Substitutions in a minibinder against the ribonuclease P protein component

Target, the ribonuclease P protein component: MERLKSHQEFTAVLRRRRRVSSRDLVIHLLTGDEAAGNRRAPGQGVHGSVAGRRMGLAVSKAVGNAVTRNRVKRRFRVLAANHEDSLPAVCDLVMRAKPGAARATYRSLDEQVSRLFADIMAKDGHSGPVDGRRINGAGEQM

Starting binder, 64 residues: DYRQSLFMIAKILMNSKDPEIRAAGRKFERMLLNGEMTEADYDRFFDLEMLVEEENPEYVDFDQ

Predicted structure:
């Protein structure tokens, strides 16, 4: 998964006001054409990959000291990479830590990231595959 | 420490340029002290943090 490159790109994601949240994190998102448009930063992006998934991390200084924040960032990077295939093919995300992320177990964060990425995919598609019966994809196995 | 993080977030709200967000920060600080926060209160609290941090990127460690 690629990384957001500039504060301007972060701000574009945050100002869209689309988000999913769990106990310990919030994910802000752009998908489809809005994400593609965010890659048209002056002088860059348009001739590079306009497809693909990009992710930025935002960890409030309220979460902890630099060691703690760097640990949270590393865990989020790994979890985003592990679940990348669950995301829309074209998206820009900002993953923001809540304070609880610093003490959450890896397994708990993994479950939360998995659920949030599935929610993002559901928002990108209207309601999944459409036929004579609505298929409740991810939720059917509950 | 988790509670210290929550009180620091309330302090961030109390430093907002928006007087309504500053007032909300004071209210949330009191509610944190008194154990009165509901889940909906936490949702609002973290939403306001996002707005203030968007104004003030120095409060946030962005991935480089």
């Amino acid at each position: 998964m690629e990384r957001l490159k500039s504060h301007q790109e972060f701000t574009a994601v945050l100002r869209r006001r689309r988000r999913v949240s769990s106990r310990d994190l919030v994910i802000h998102l752009l998908t489809g054409d809005e994400a593609a448009g965010n890659r048209r930063a002056p002088g860059q992006g348009v001739h590079g990959s306009v497809a693909g998934r990009r992710m930025g991390l935002a960890v409030s200084k309220a979460v902890g000291n630099a060691v703690t924040r760097n640990r949270v960032k590393r865990r989020f990077r790994v979890l985003a990479a592990n679940h990348e295939d669950s995301l829309p093919a074209v998206c820009d995300l900002v993953m923001r830590a809540k304070p609880g992320a610093a003490r959450a177990t890896y397994r708990s964060l993994d479950e939360q990231v998995s659920r949030l990425f599935a929610d993002i995919m559901a928002k990108d598609g209207h309601s999944g595959p459409v036929d004579g019966r609505r298929i409740n994809g991810a939720g059917e196995q509950m | 420490d988790y509670r210290q993080s929550l009180f620091m977030i309330a302090k961030i709200l109390m430093n907002s340029k928006d007087p309504e967000i500053r007032a909300a920060g004071r209210k949330f600080e009191r509610m944190l002290l008194n154990g009165e926060m509901t889940e909906a209160d936490y949702d609002r609290f973290f939403d306001l943090e996002m707005l203030v941090e968007e104004e003030n990127p120095e409060y946030v460690d962005f991935d480089q």

The site was rich in basic residues. Binder helix 1 lay against target A62 and P99, helix 3 faced target R19, H28 and R96, and the binder's tail paired as a strand with target L57 to K61. All structures and binding changes were computed predictions, and none was measured at the bench.

The first candidate was M8Q/P57K/E58D. Binder M8 had rested on target A62, P57 had grazed target H7, and the E58 backbone had hydrogen-bonded to target K61. The set was computed to be unfavorable. No reliable complex emerged, perhaps because losing proline loosened the loop leading into the strand.

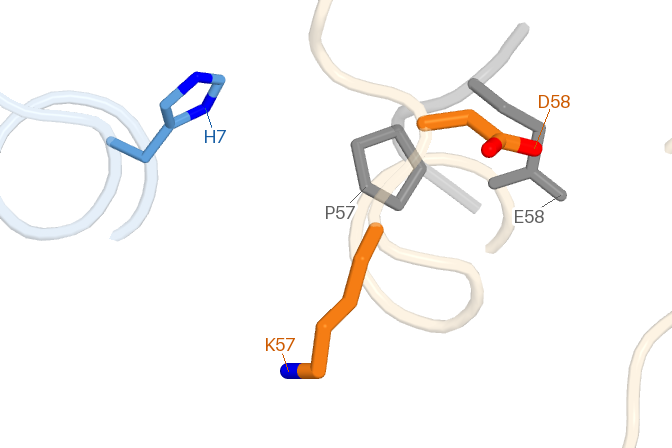
E58D and P57K near target H7, with old side chains gray, new ones orange and target residues blue. Dashes in these pictures mark polar contacts in a single prediction; only those that persist from model to model count as bonds in the text.

In L6E/F62L, binder L6 had brushed target P99, while F62 had nestled against target H7, F10 and A58. The pair was expected to hurt relative to the start. Its placement was uncertain, and either the added charge or the lost aromatic ring could have been responsible.

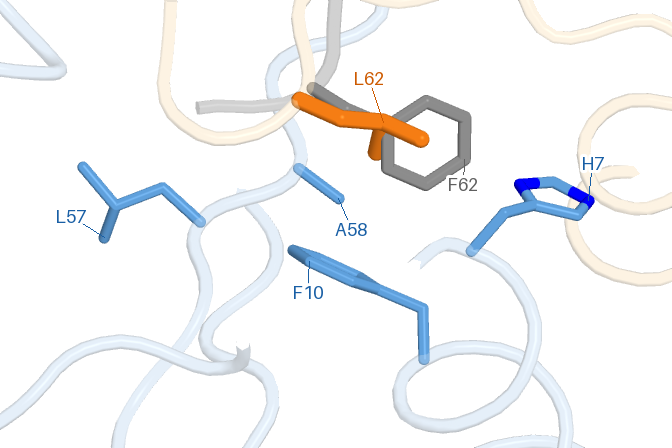
F62L beside target H7, F10, L57 and A58.

S5I/I9V/I12Y altered helix 1. Binder S5 had hydrogen-bonded to the target A62 backbone and touched target P99, I9 had contacted both, and I12 had skimmed target S60 and A62. The computed effect was unfavorable, with no dependable binding mode. Isoleucine lacks serine's hydroxyl, one possible cost among several.

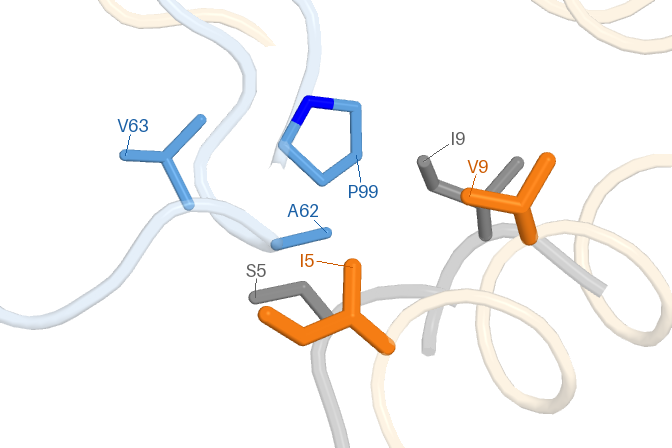
S5I and I9V with target A62, V63 and P99.

Next came M8K/F46D/F62Y. Binder M8 had met target A62, F46 had leaned on target K98 and P99, and F62 on target H7, F10 and A58. This candidate was expected to help and became the incumbent. K8 still touched target A62, D46 formed a salt bridge with target K98, and Y62 lay against target F10 and A58. An acid plausibly suited the basic surroundings better than phenylalanine, although no substitution was tested alone.

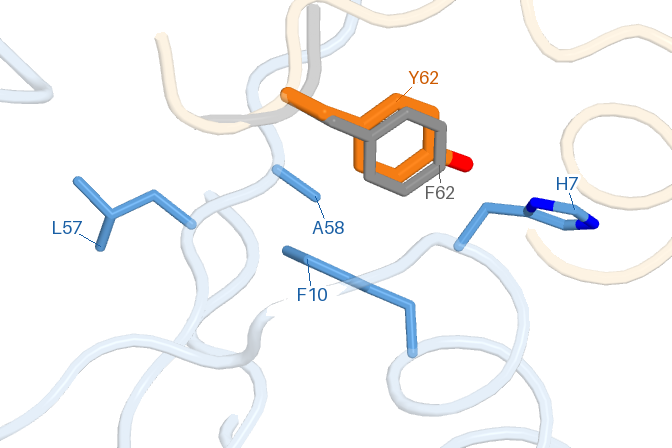
F62Y among target H7, F10, L57 and A58.

D61E/D63E lengthened two acids in the binder's tail. D61 had paired with the target V59 backbone and formed salt bridges with target R69 and K73, while D63 had paired with the target L57 backbone. The change was computed to be strongly unfavorable, and the binder could not be placed reliably. Charge was conserved, so side-chain reach or backbone preference probably mattered.

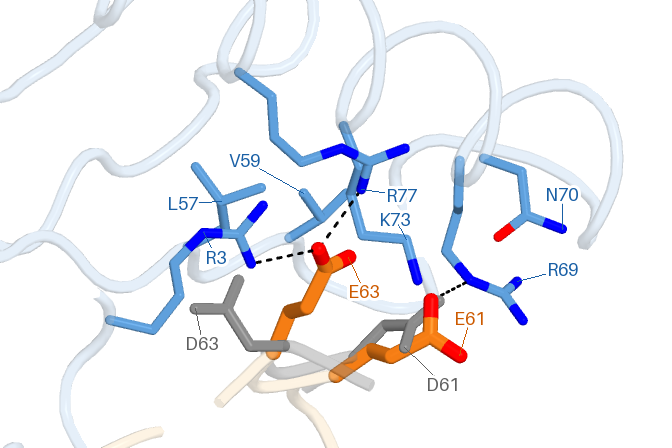
D61E and D63E with target L57, V59, R69, K73 and R77.

S5D/M50V replaced the binder serine bonded to the target A62 backbone and the methionine resting on target H28. It was expected to hurt badly, and its geometry was unresolved. Aspartate cannot ordinarily donate a hydrogen bond as serine does, and valine is short and poorly suited to helices, so either could have contributed.

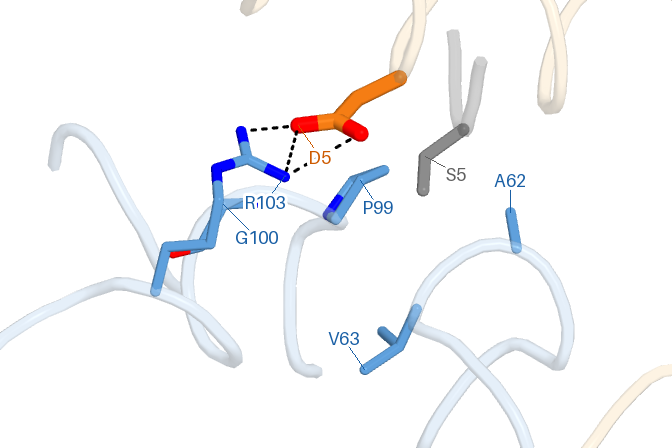
S5D near target A62, V63 and P99.

Before Y2V/L6M/D43K, binder Y2 had covered target P99 and G100, L6 had grazed target P99, and D43 had just reached target R19. The trio was computed to be unfavorable. V2 contacted target P99, G100 and R103, M6 settled on target P99, and K43 had no lasting partner. These contacts did not explain the loss, though lysine near target R19 may have been repelled.

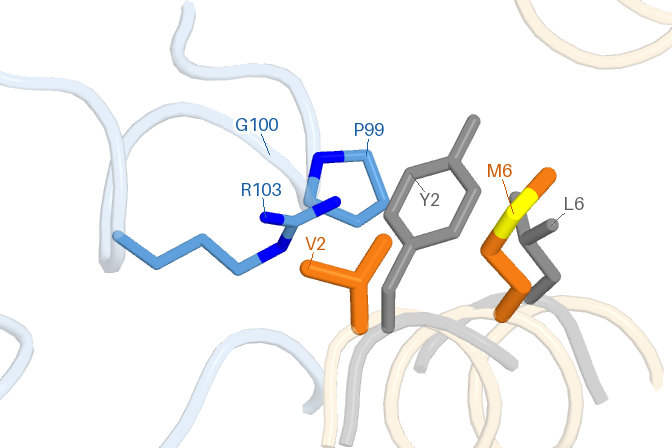
Y2V and L6M against target P99, G100 and R103.

M50H changed only the helix 3 residue lying on target H28. It was expected to hurt. No trustworthy complex was available to show why histidine fared worse in this background.

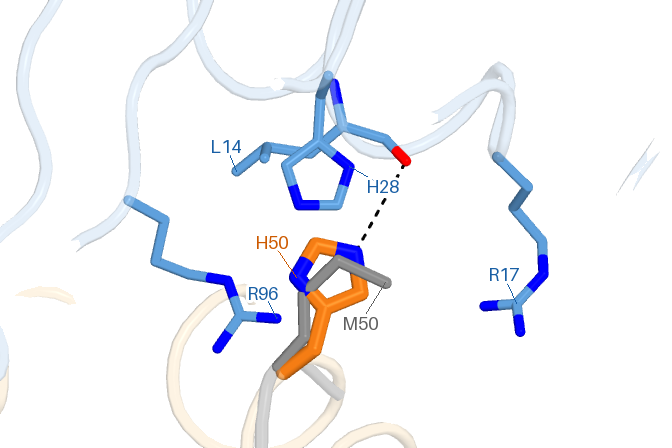
M50H with target L14, R17, H28 and R96.

F7L shrank a helix 1 residue that had made no persistent contact with the target. The computed result was strongly unfavorable, with no clear docking arrangement. Interface contacts offered no explanation, but the ring may have supported the binder's own fold.

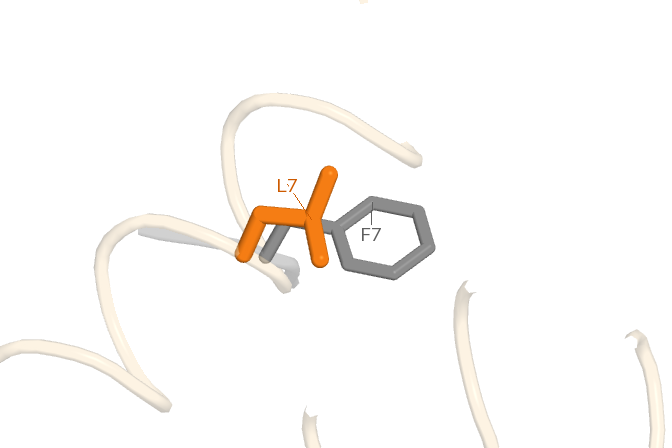
F7L, with no target residue near enough to draw.

E54L removed a helix 3 charge where the glutamate had lain against target L14. This substitution was computed to be unfavorable. The binder's position became uncertain, leaving the cause unclear.

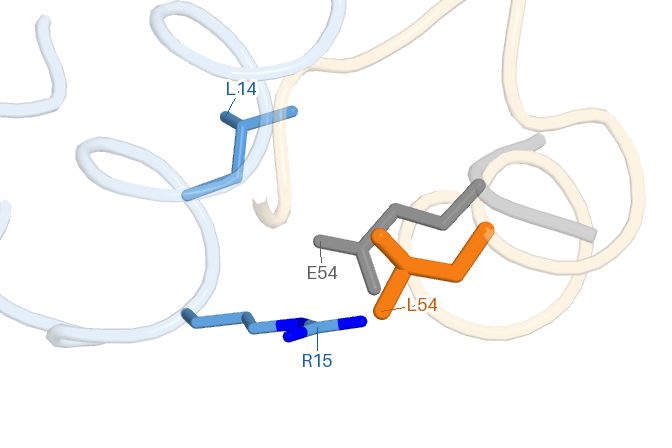
E54L near target L14 and R15, with the variant laid onto the earlier design's pose.

In Y2D/V60F, binder Y2 had sat over target P99 and G100, and V60 against target A58. The candidate was expected to hurt considerably and gave no convincing complex. Phenylalanine may have crowded the paired strands, or aspartate may have been a poor partner for target P99.

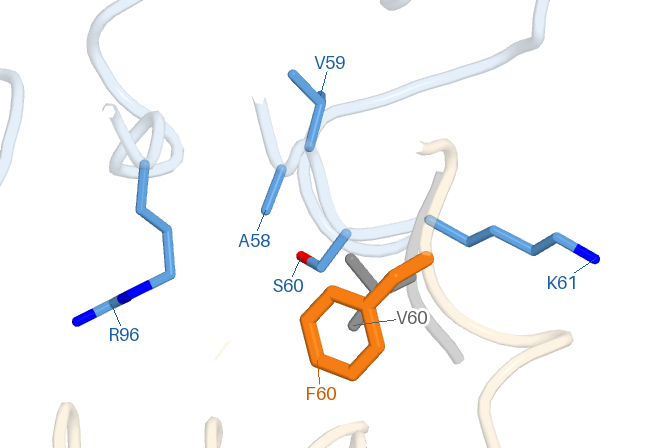
V60F beside target A58, V59, S60, K61 and R96.

A24L/D41A/V60P changed binder A24 and D41, neither in steady contact with the target, along with the valine on target A58. It was computed to be highly unfavorable, and no binding mode was established. Proline lacks an amide hydrogen and tends to disrupt strands, though the other substitutions could also have disturbed the fold.

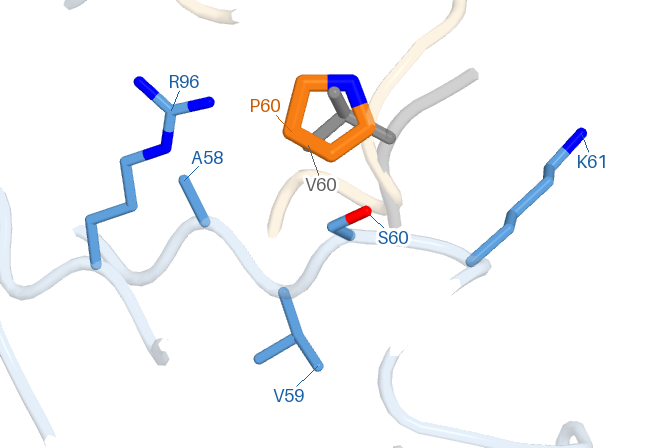
V60P alongside target A58 through K61 and R96.

M50V/Y62D followed, where binder M50 had touched target H28 and Y62 had met target F10 and A58. The pair was expected to hurt severely, and its placement was unreliable. Both candidates that removed the ring at binder position 62 had lost, which suggested a need for aromatic packing, but each carried a second substitution.

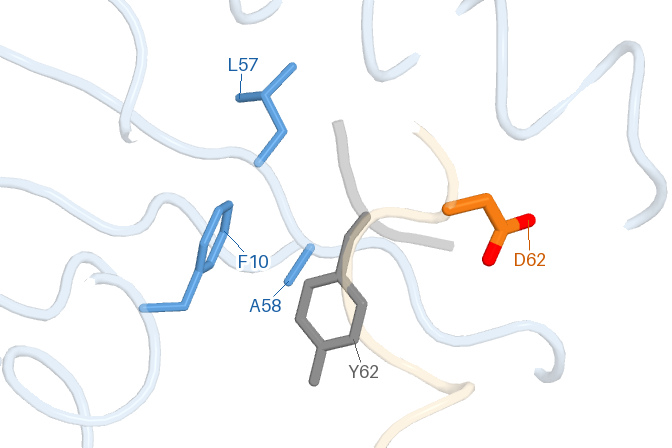
Y62D near target F10, L57 and A58, with the variant superimposed on the earlier design's pose.

E49Q neutralized a helix 3 glutamate that had hydrogen-bonded to target S60. It was computed to be favorable and joined the incumbent. Q49 kept that bond, so the contacts did not account for the gain. A neutral amide may have been less costly to shield from water.

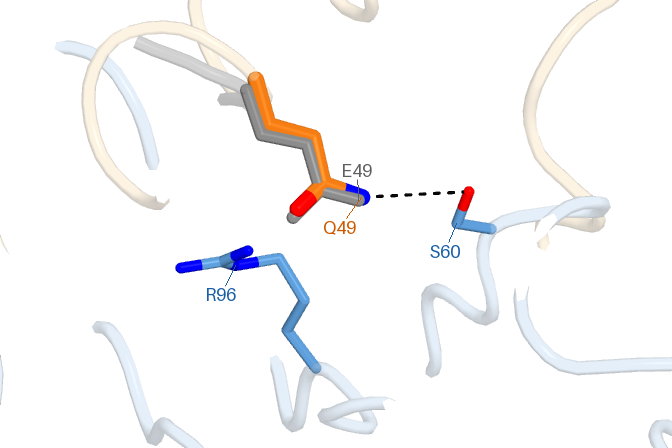
E49Q with target S60 and R96.

M50H/E54L was made on this new incumbent, in which binder M50 only skimmed target L14, R17 and H28, and E54 formed a salt bridge with target R15. The combination was expected to help greatly and was carried forward. H50 hydrogen-bonded to the target L14 backbone and fitted against target L14, H28 and R96. L54 exchanged the salt bridge for packing against target L14 and R15. One helical turn apart, the two apparently formed a joint surface around target L14. Each had lost alone while the binder still carried E49, so the gain could have depended on their pairing, on Q49, or on both.

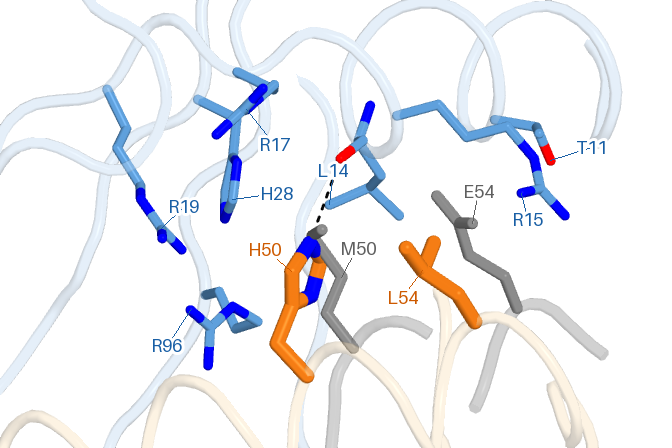
M50H and E54L with target L14, R15, H28 and R96.

In D46S/Q64D, binder D46 had by now been salt-bridged to target R96, and Q64 had rested on target F10. The computed outcome was strongly unfavorable. S46 scarcely reached target R96, the D64 backbone hydrogen-bonded to target R3, and binder Y62 lost a contact with target H7. The new bond probably could not offset the missing salt bridge and packing.

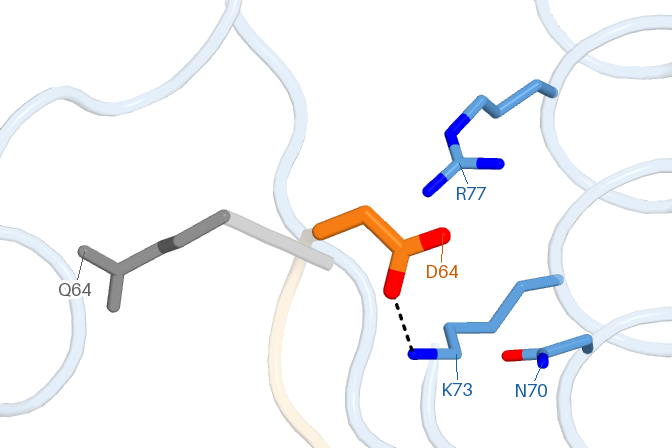
Q64D near target N70, K73 and R77, with the old binder laid onto the new pose.

The best design overall carried M8K/F46D/E49Q/M50H/E54L/F62Y and was computed to be far more favorable than the start.

Its sequence: DYRQSLFKIAKILMNSKDPEIRAAGRKFERMLLNGEMTEADYDRFDDLQHLVELENPEYVDYDQ

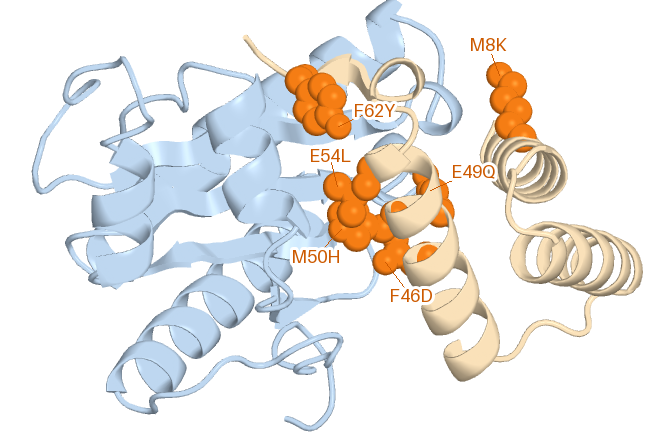
The whole final complex, with the target pale blue, the binder pale orange and side chains that differ from the start as orange spheres.

The predictions favored a binder whose tail paired with the target backbone through Y59, D61 and D63. They favored short acids at binder positions 61 and 63 facing target R69, K73 and R77, a compact valine at 60, and an aromatic ring at 62 against target H7 and F10. On helix 3, they favored acids at 46 and 47 for target R96 and R19, a neutral amide at 49 for target S60, and, alongside that amide, H50 and L54 together around target L14. Helix 1 contributed the S5 hydroxyl for the target backbone, with Y2, L6 and I9 around target P99.

The predictions argued against trimming binder F7, and against introducing H50 or L54 singly alongside E49. With less certainty, because the substitutions came in groups, they also disfavored longer tail acids, bulk or proline at 60, valine at 50, and loss of the hydroxyl at 5, the acid at 46 or the rings at 2 and 62.